# Reading a minibinder's interface with a Pseudomonas hydrolase

The surface this binder covers is built mostly from β-strands, with exposed backbone and a mix of aromatic, aliphatic and charged side chains. It belongs to an MBL fold metallo-hydrolase from Pseudomonas, and the sequence shown may be one domain of that protein.

Target sequence: MEPKHVEHLLISVEPHERRMSHWVYAPRVVDTRDGRVLLDLGGGPWDLVSTAQSATAVELLLRQYPGDREAVCLSICLADNSLWLGNCRVAAGDIPGALERAQA

Starting minibinder, 81 residues: QRLVRIAKTPEFEAKQRIRAIMDRVESGDVEAAAAGLREFRALRREFPGNREVEGHIRHAREALAERFPIAEVLRSGAFDQ

Co-folded model of the target and the binder:
């Protein structure tokens, strides 16, 4: 139909019940062009609060359960799939550690 | 042209809505709390029997009750069940 509109990223959530009534929706991000998983926080404590998209990036607002700590914004640069916390590029393998450090 | 697709679920969206309700309740007064309770009731009707949404509502109602005197909300003398 419209072959110019190629999907690049698929963001999905994995629901997980932390306690009887607390459901966390951990994000997973896949590059749909090659099936590569850019981010998978499944089974962990990070809840996807919201998403936002600009011309250059998609932003994931994440909050750690349990607690009342401030949410953290993880950005994915659409040009090269790089991951960013603020001005700091983060390797995929270091994402959980970087998230914990960013919310301090 | 959309390059990013988000696979939303109704349960995820319901949680987002409940979060917004609780933000208003936490920044408001007893009238905001009463409005929040009415919104939770409407959401329960929209998602009958849904374990995820029932969990979201249960948690939100517990948080609300910890922050607002139930007697002021109910004031008619009926016991909160």

All structures and binding effects here are model predictions, so experiments might show something different. Each round makes one or more substitutions in the binder, starting from the best design so far, and is judged against that design.

## The paired strand and the face of helix 1

Round 1. Would the R5M variant be a stronger or a weaker candidate for binding the target?

Prediction: Much weaker, it seems. Binder R5, in strand 1, pairs its backbone with target L9 and I11, while its side chain lies against target L10 and forms a salt bridge with E7. The methionine variant cannot be placed reliably on the target, plausibly because a neutral side chain gives up that charge pairing.

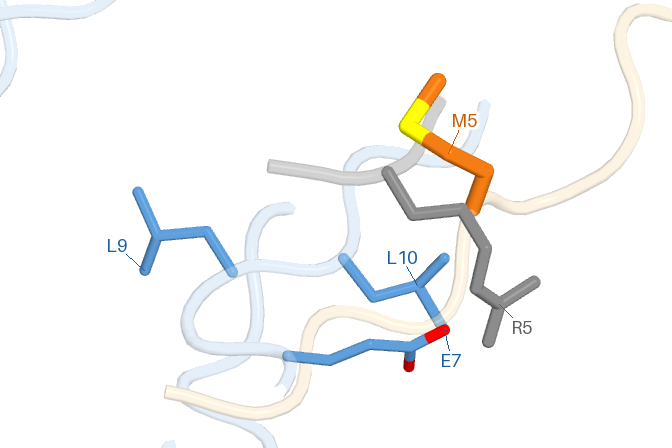
R5M, overlaid on the earlier design's pose, with the old side chain in gray, the new one in orange and target E7, L9 and L10 in blue. Each close-up shows one of several predicted models, with close polar atoms joined by dashes; only those that persist from model to model count as bonds in the text.

Round 2. Does the K15H variant bind less well than the best design so far?

Prediction: Yes, far less well. From helix 1, binder K15 forms a salt bridge with target D47, hydrogen-bonds to the backbone of target W23 and rests against Y25. Histidine, shorter and mostly uncharged, probably cannot do all these jobs, and the variant's position is uncertain.

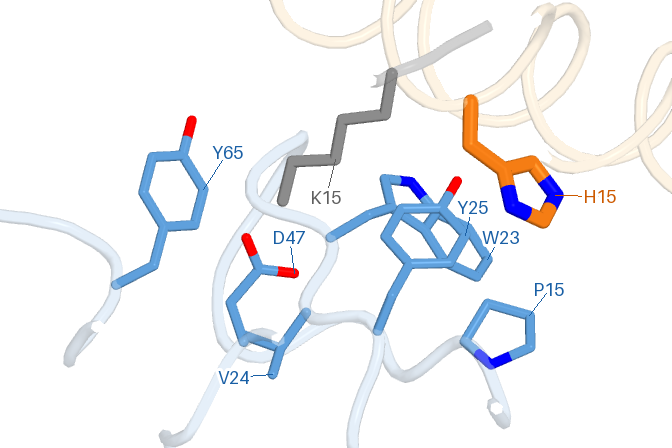
K15H beside target W23, Y25 and D47.

Round 3. If R19I were adopted, would it be worth keeping?

Prediction: No, binding declines with it. Binder R19, also in helix 1, touches target V49 but sits near the like charge of target R63. Isoleucine would remove that repulsion, yet no dependable binding arrangement emerges. Arginine's reach or polar tip may be worth more than the repulsion costs.

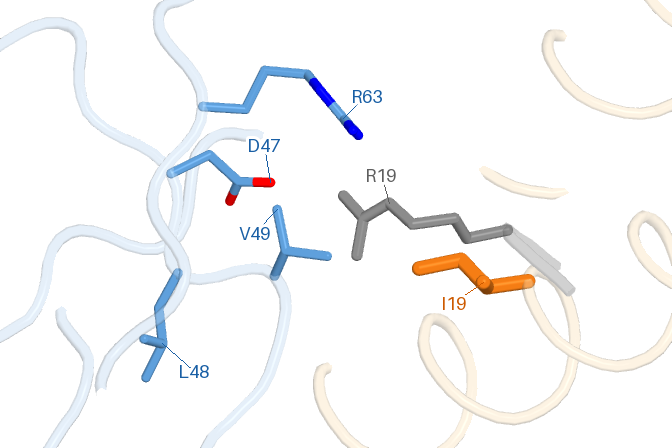
R19I near target D47, V49 and R63.

Round 4. How does Q16M alter the interaction between binder and target?

Prediction: The interaction is diminished. Binder Q16, in helix 1, hydrogen-bonds to the backbone of target V49, whereas methionine only leans against that residue. Binder K15 also loses its bond to the target W23 backbone. Nonpolar contact appears to be a poor trade for these bonds.

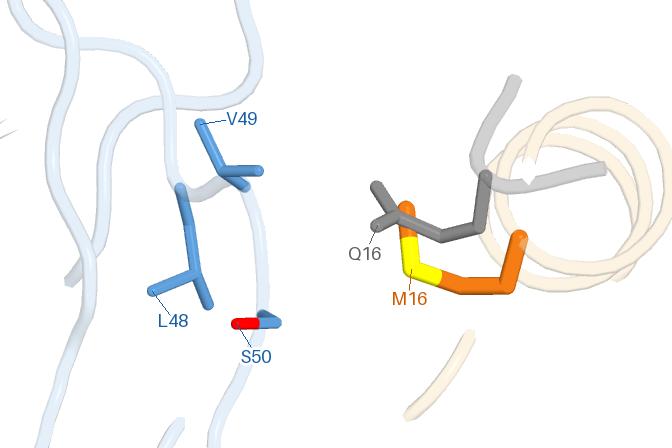
Q16M beside target L48, V49 and S50.

Round 5. True or false: F12W, R19N and H56K together would favor binding.

Prediction: False; they would strongly disfavor it. Binder F12, in helix 1, nestles among target V13, Y25 and L48, and binder R19 touches target V49. From helix 3, binder H56 contacts target W23 and hydrogen-bonds to Y25. Tryptophan might crowd the first site, but the variant has no trustworthy placement and no single substitution can be blamed.

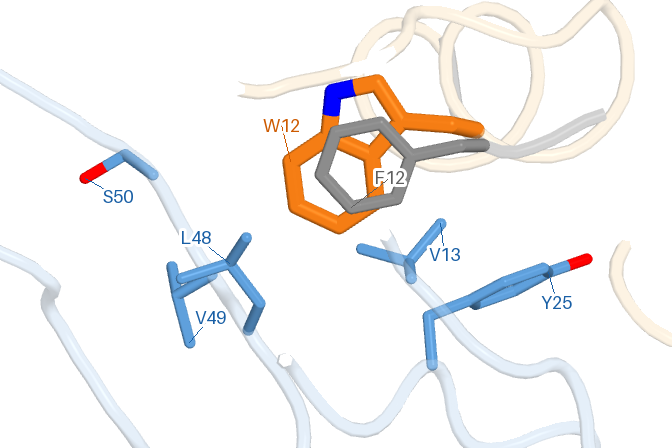
F12W, overlaid on the earlier design's pose, among target V13, Y25 and L48.

Round 6. Would E11G make a stronger or a weaker candidate?

Prediction: Stronger, it seems. Binder position 11, in helix 1, only grazes target Y25 with either residue, although binder E52 now settles against that tyrosine. Removing a charged side chain may let its neighbors fit better, but the contacts explain little. E11G is carried forward.

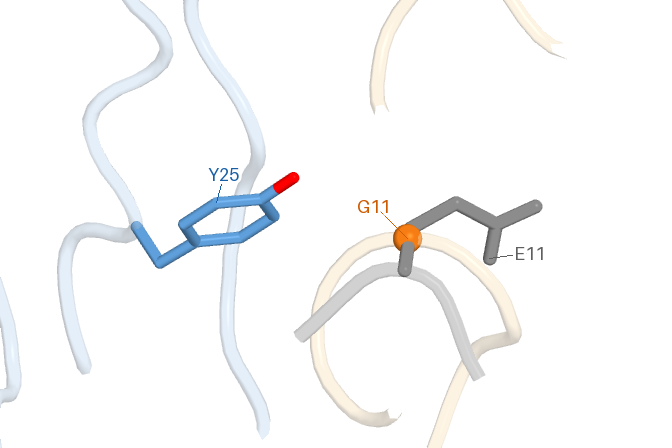
E11G near target Y25.

## Helix 3, strand 1 and their neighbors

Round 7. Does a variant with V4F, R51K and E52T bind less well than the best design so far?

Prediction: Yes, much less well. Binder V4, in strand 1, fits among target L9, I11, Q53 and V58. In helix 3, binder R51 forms a salt bridge with target E17, while binder E52 contacts target P15 and W23 and hydrogen-bonds to Y25. How the variant would dock is unclear. Crowding by phenylalanine or the shorter reach of lysine and threonine could each contribute.

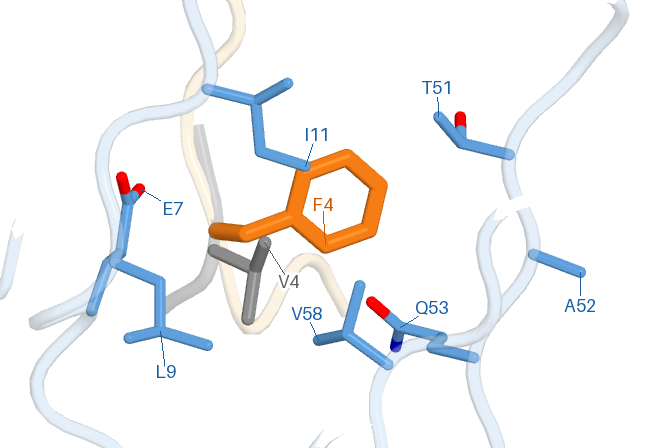
V4F among target L9, I11, Q53 and V58.

Round 8. Would I57V be worth keeping for binding purposes?

Prediction: Not especially; binding barely changes. Neither side chain at this helix 3 position makes lasting contact with the target, so trimming a carbon presumably goes unnoticed there. The binder keeps I57.

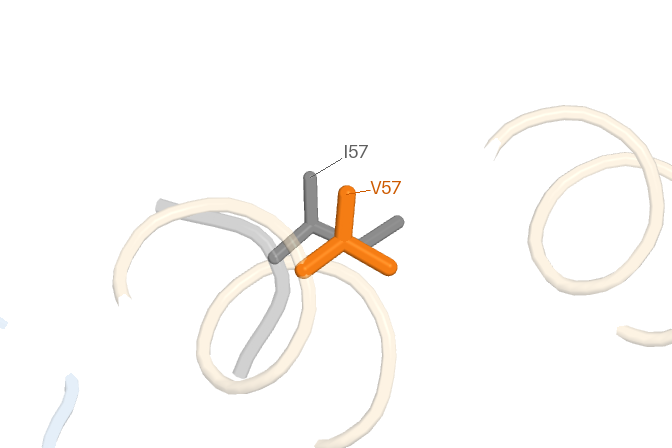
I57V, with no target residue close enough to be drawn.

Round 9. How does R19H alter the interaction with the target?

Prediction: The interaction is diminished. In the best design so far, binder R19 hydrogen-bonds to the backbone of target V49, while histidine holds no steady contact. Together with R19I, this suggests that the position needs a long side chain to reach the target.

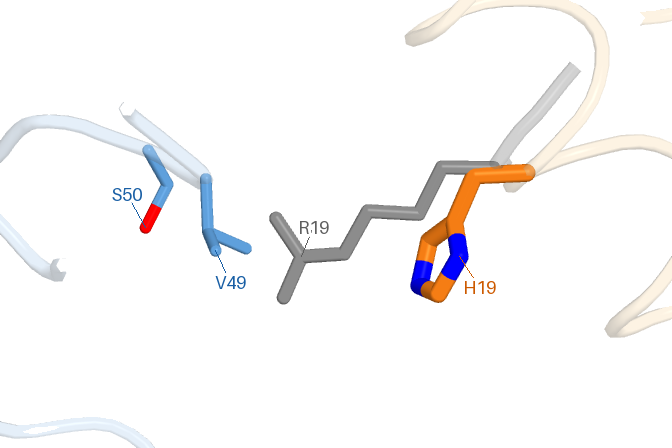
R19H near target V49 and S50.

Round 10. True or false: T9H would favor binding to the target.

Prediction: True. Binder T9, in the loop after strand 1, has no consistent contact with the target. Histidine reaches target V13, P15 and Y25, and its flat ring probably suits this largely nonpolar patch. T9H is carried forward alongside E11G.

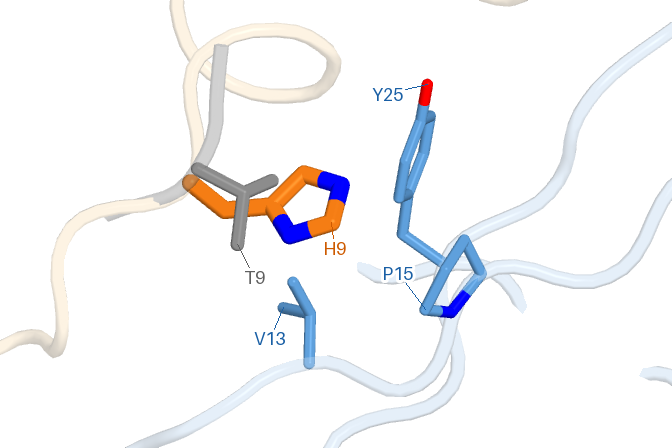
T9H beside target V13, P15 and Y25.

Round 11. Would the E52W variant be a stronger or a weaker candidate?

Prediction: Far weaker, it seems. Binder E52 lies against target W23 and Y25 and hydrogen-bonds to the tyrosine. Tryptophan touches target P15 and W23 but lets go of Y25, while binder L3 gains contact with target L78. The new packing apparently cannot replace a hydrogen-bond acceptor beside the tyrosine.

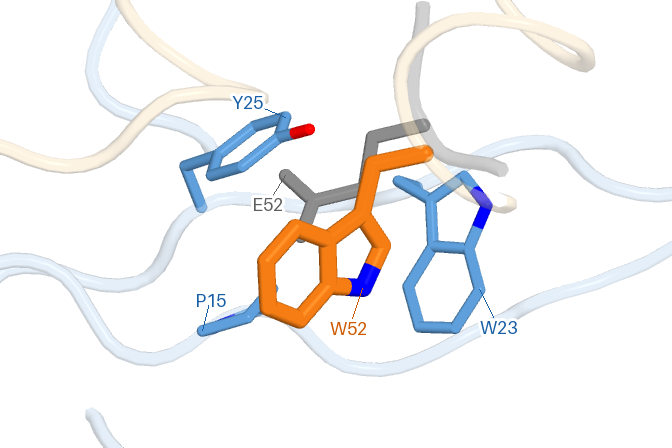
E52W beside target P15, W23 and Y25.

## The end loops and the target's aromatic patch

Round 12. Does the D80N variant bind less well than the best design so far?

Prediction: No, about as well. Binder position 80 lies in a loop near the chain's end, where neither residue engages the target steadily. Its charge seems unimportant, and the substitution is not adopted in this round.

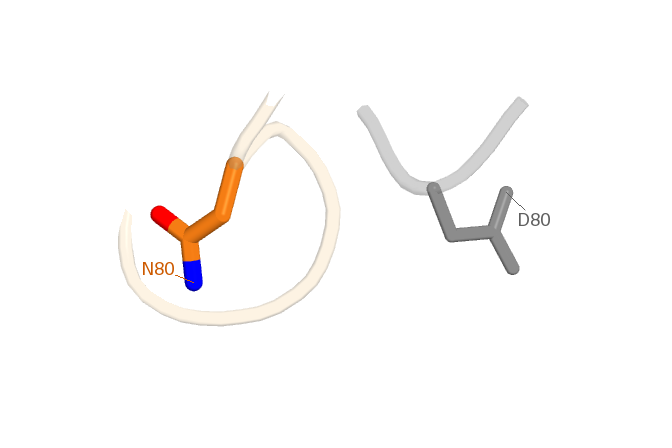
D80N, with the old binder overlaid on the new pose and no target residue close enough to be drawn.

Round 13. If R2H, H56N and D80N were adopted together, would they be worth keeping?

Prediction: Yes, binding improves with them. In the binder's opening loop, R2 only brushes target V6 and E7. Histidine there hydrogen-bonds to target H8, rests against target H8 and L78, and bonds through its backbone to target Q53. Binder N56 preserves the hydrogen bond to target Y25 and adds one to the target W23 backbone, as an amide that both donates and accepts can do.

Elsewhere, binder G11 and K15 gain hydrogen bonds to target Y25 and H22, respectively. Binder R19 trades its bond to target V49 for a salt bridge with target D47, and binder H59 loses a bond to the target M20 backbone. Since D80N alone is neutral, the benefit probably comes from R2H, H56N or both. All three are carried forward.

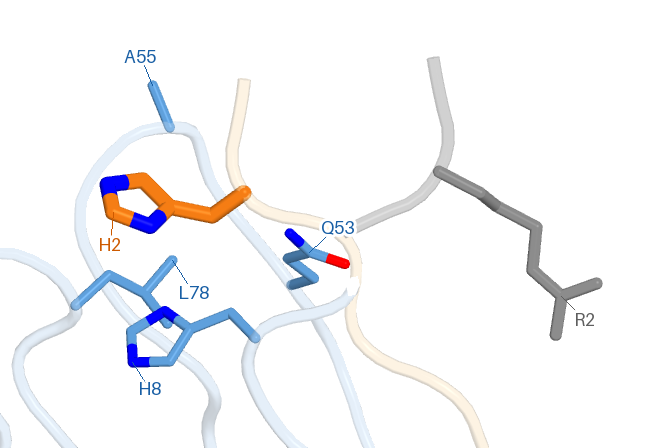
R2H near target H8, Q53 and L78, with the old binder overlaid on the new pose.

Round 14. How does K15R alter the interaction?

Prediction: It leaves the interaction essentially unaltered in strength. Arginine keeps the salt bridge with target D47 and the contact with Y25, bonding to the target L48 backbone instead of H22 and W23. Other contacts come and go, but a long, positive side chain seems to be what counts. The binder keeps K15.

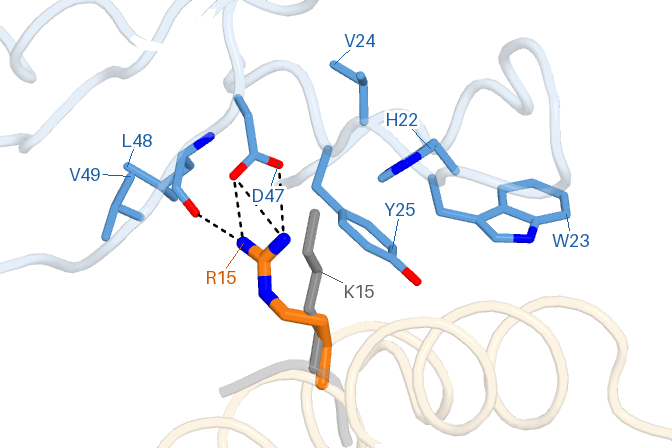
K15R among target W23, Y25, D47 and L48.

Round 15. True or false: combining F12L, K15Q and E62L would favor binding.

Prediction: False; it would sharply disfavor binding. Leucine removes the ring that binder F12 sets against target V13, Y25 and L48, and glutamine removes the charge that binder K15 offers target D47. Binder E62, in helix 3, only skims target M20. The variant finds no convincing fit, and the three effects cannot be separated.

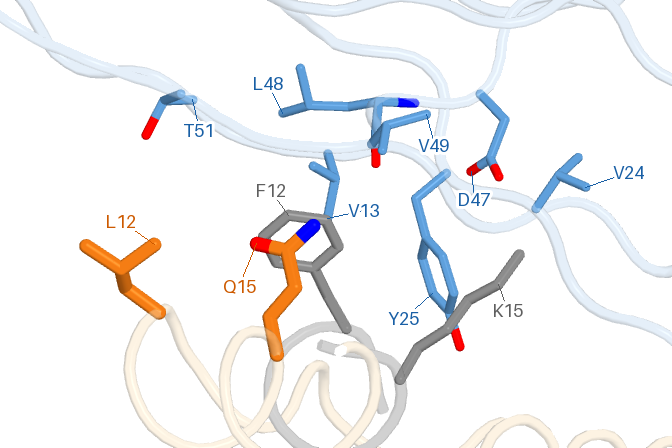
K15Q and F12L, overlaid on the earlier design's pose, near target V13, Y25, D47 and L48.

Round 16. Would K15L make a stronger or a weaker candidate?

Prediction: Much weaker, it seems. Leucine can supply neither lysine's salt bridge with target D47 nor its hydrogen bonds to target H22 and W23, and the binder's placement becomes unreliable. This supports the inference that the position needs both reach and positive charge.

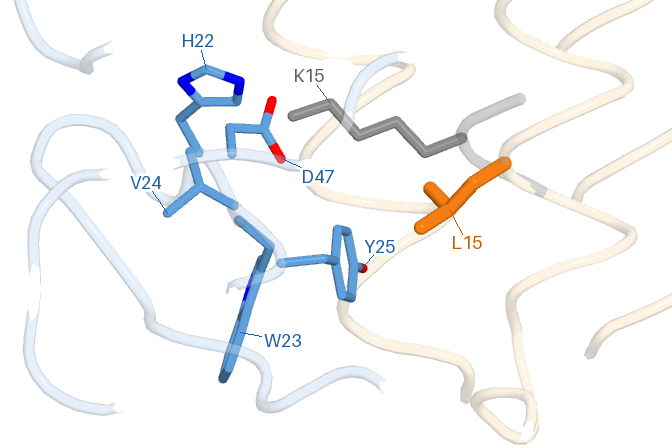
K15L, overlaid on the earlier design's pose, near target H22, W23, Y25 and D47.

Round 17. Does a variant with H2P, H9S and K15H bind less well than the best design so far?

Prediction: Yes, far less well. Binder P2 loses histidine's hold on target H8 and L78. Binder S9 gives up packing against target V13, P15 and Y25 for a backbone bond with V13. Binder H15 hydrogen-bonds to target D47 and R63 but lacks the salt bridge, and binder E52 and N56 each lose an interaction with target Y25. K15H is a likely contributor, given round 2, though the loop substitutions may also matter.

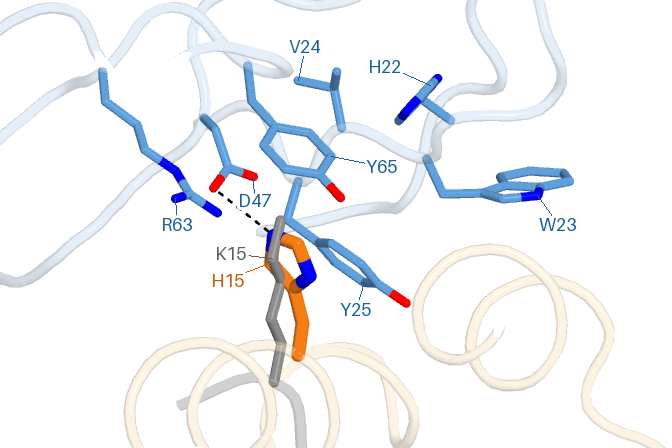
K15H among target Y25, D47, R63 and Y65.

Round 18. Would H9M be worth keeping?

Prediction: No, binding declines steeply with it. Methionine still meets target V13 and P15 but misses Y25, suggesting that a ring suits this site better than a flexible chain. That may not explain the whole drop, since threonine also lacks the contact.

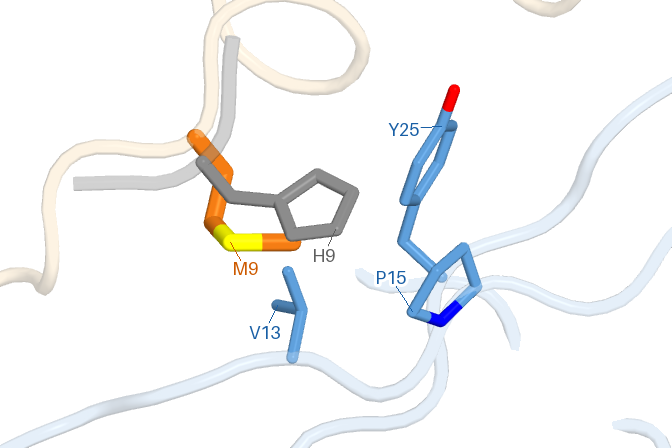
H9M beside target V13, P15 and Y25.

## The whole interface

The best design overall carries R2H, T9H, E11G, H56N and D80N. It is predicted to bind far better than the starting design, with a confidently modelled interface.

Final sequence: QHLVRIAKHPGFEAKQRIRAIMDRVESGDVEAAAAGLREFRALRREFPGNREVEGNIRHAREALAERFPIAEVLRSGAFNQ

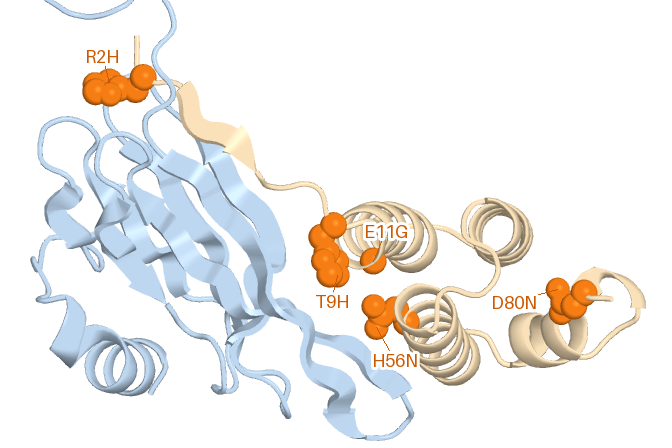
The whole final complex, with the target in pale blue, the binder in pale orange and the side chains that differ from the start as orange spheres.

The predictions favor a binder whose L3, R5 and A7 pair their backbones with target H8, L9 and I11. Along that strand, binder V4 occupies a mostly nonpolar site and R5 supplies a positive charge for target E7. In helix 1, they favor lysine or arginine at position 15 facing target D47, glutamine at 16 for the target V49 backbone, and a long arginine at 19.

Around target W23 and Y25, the preferred binder has a histidine ring at 9, glycine at 11 and a hydrogen-bonding glutamate at 52. Phenylalanine at 12, asparagine at 56 and, across the interface, histidine at 2 also belong to the favored set, although these positions, like 4, are varied only in combinations.

The predictions argue against removing the positive charge at binder positions 5, 15 or 19, exchanging hydrogen bonds for nonpolar bulk at 16 or 52, and giving up contact with target Y25. Conservative substitutions at binder positions 57 and 80 are expected to matter little.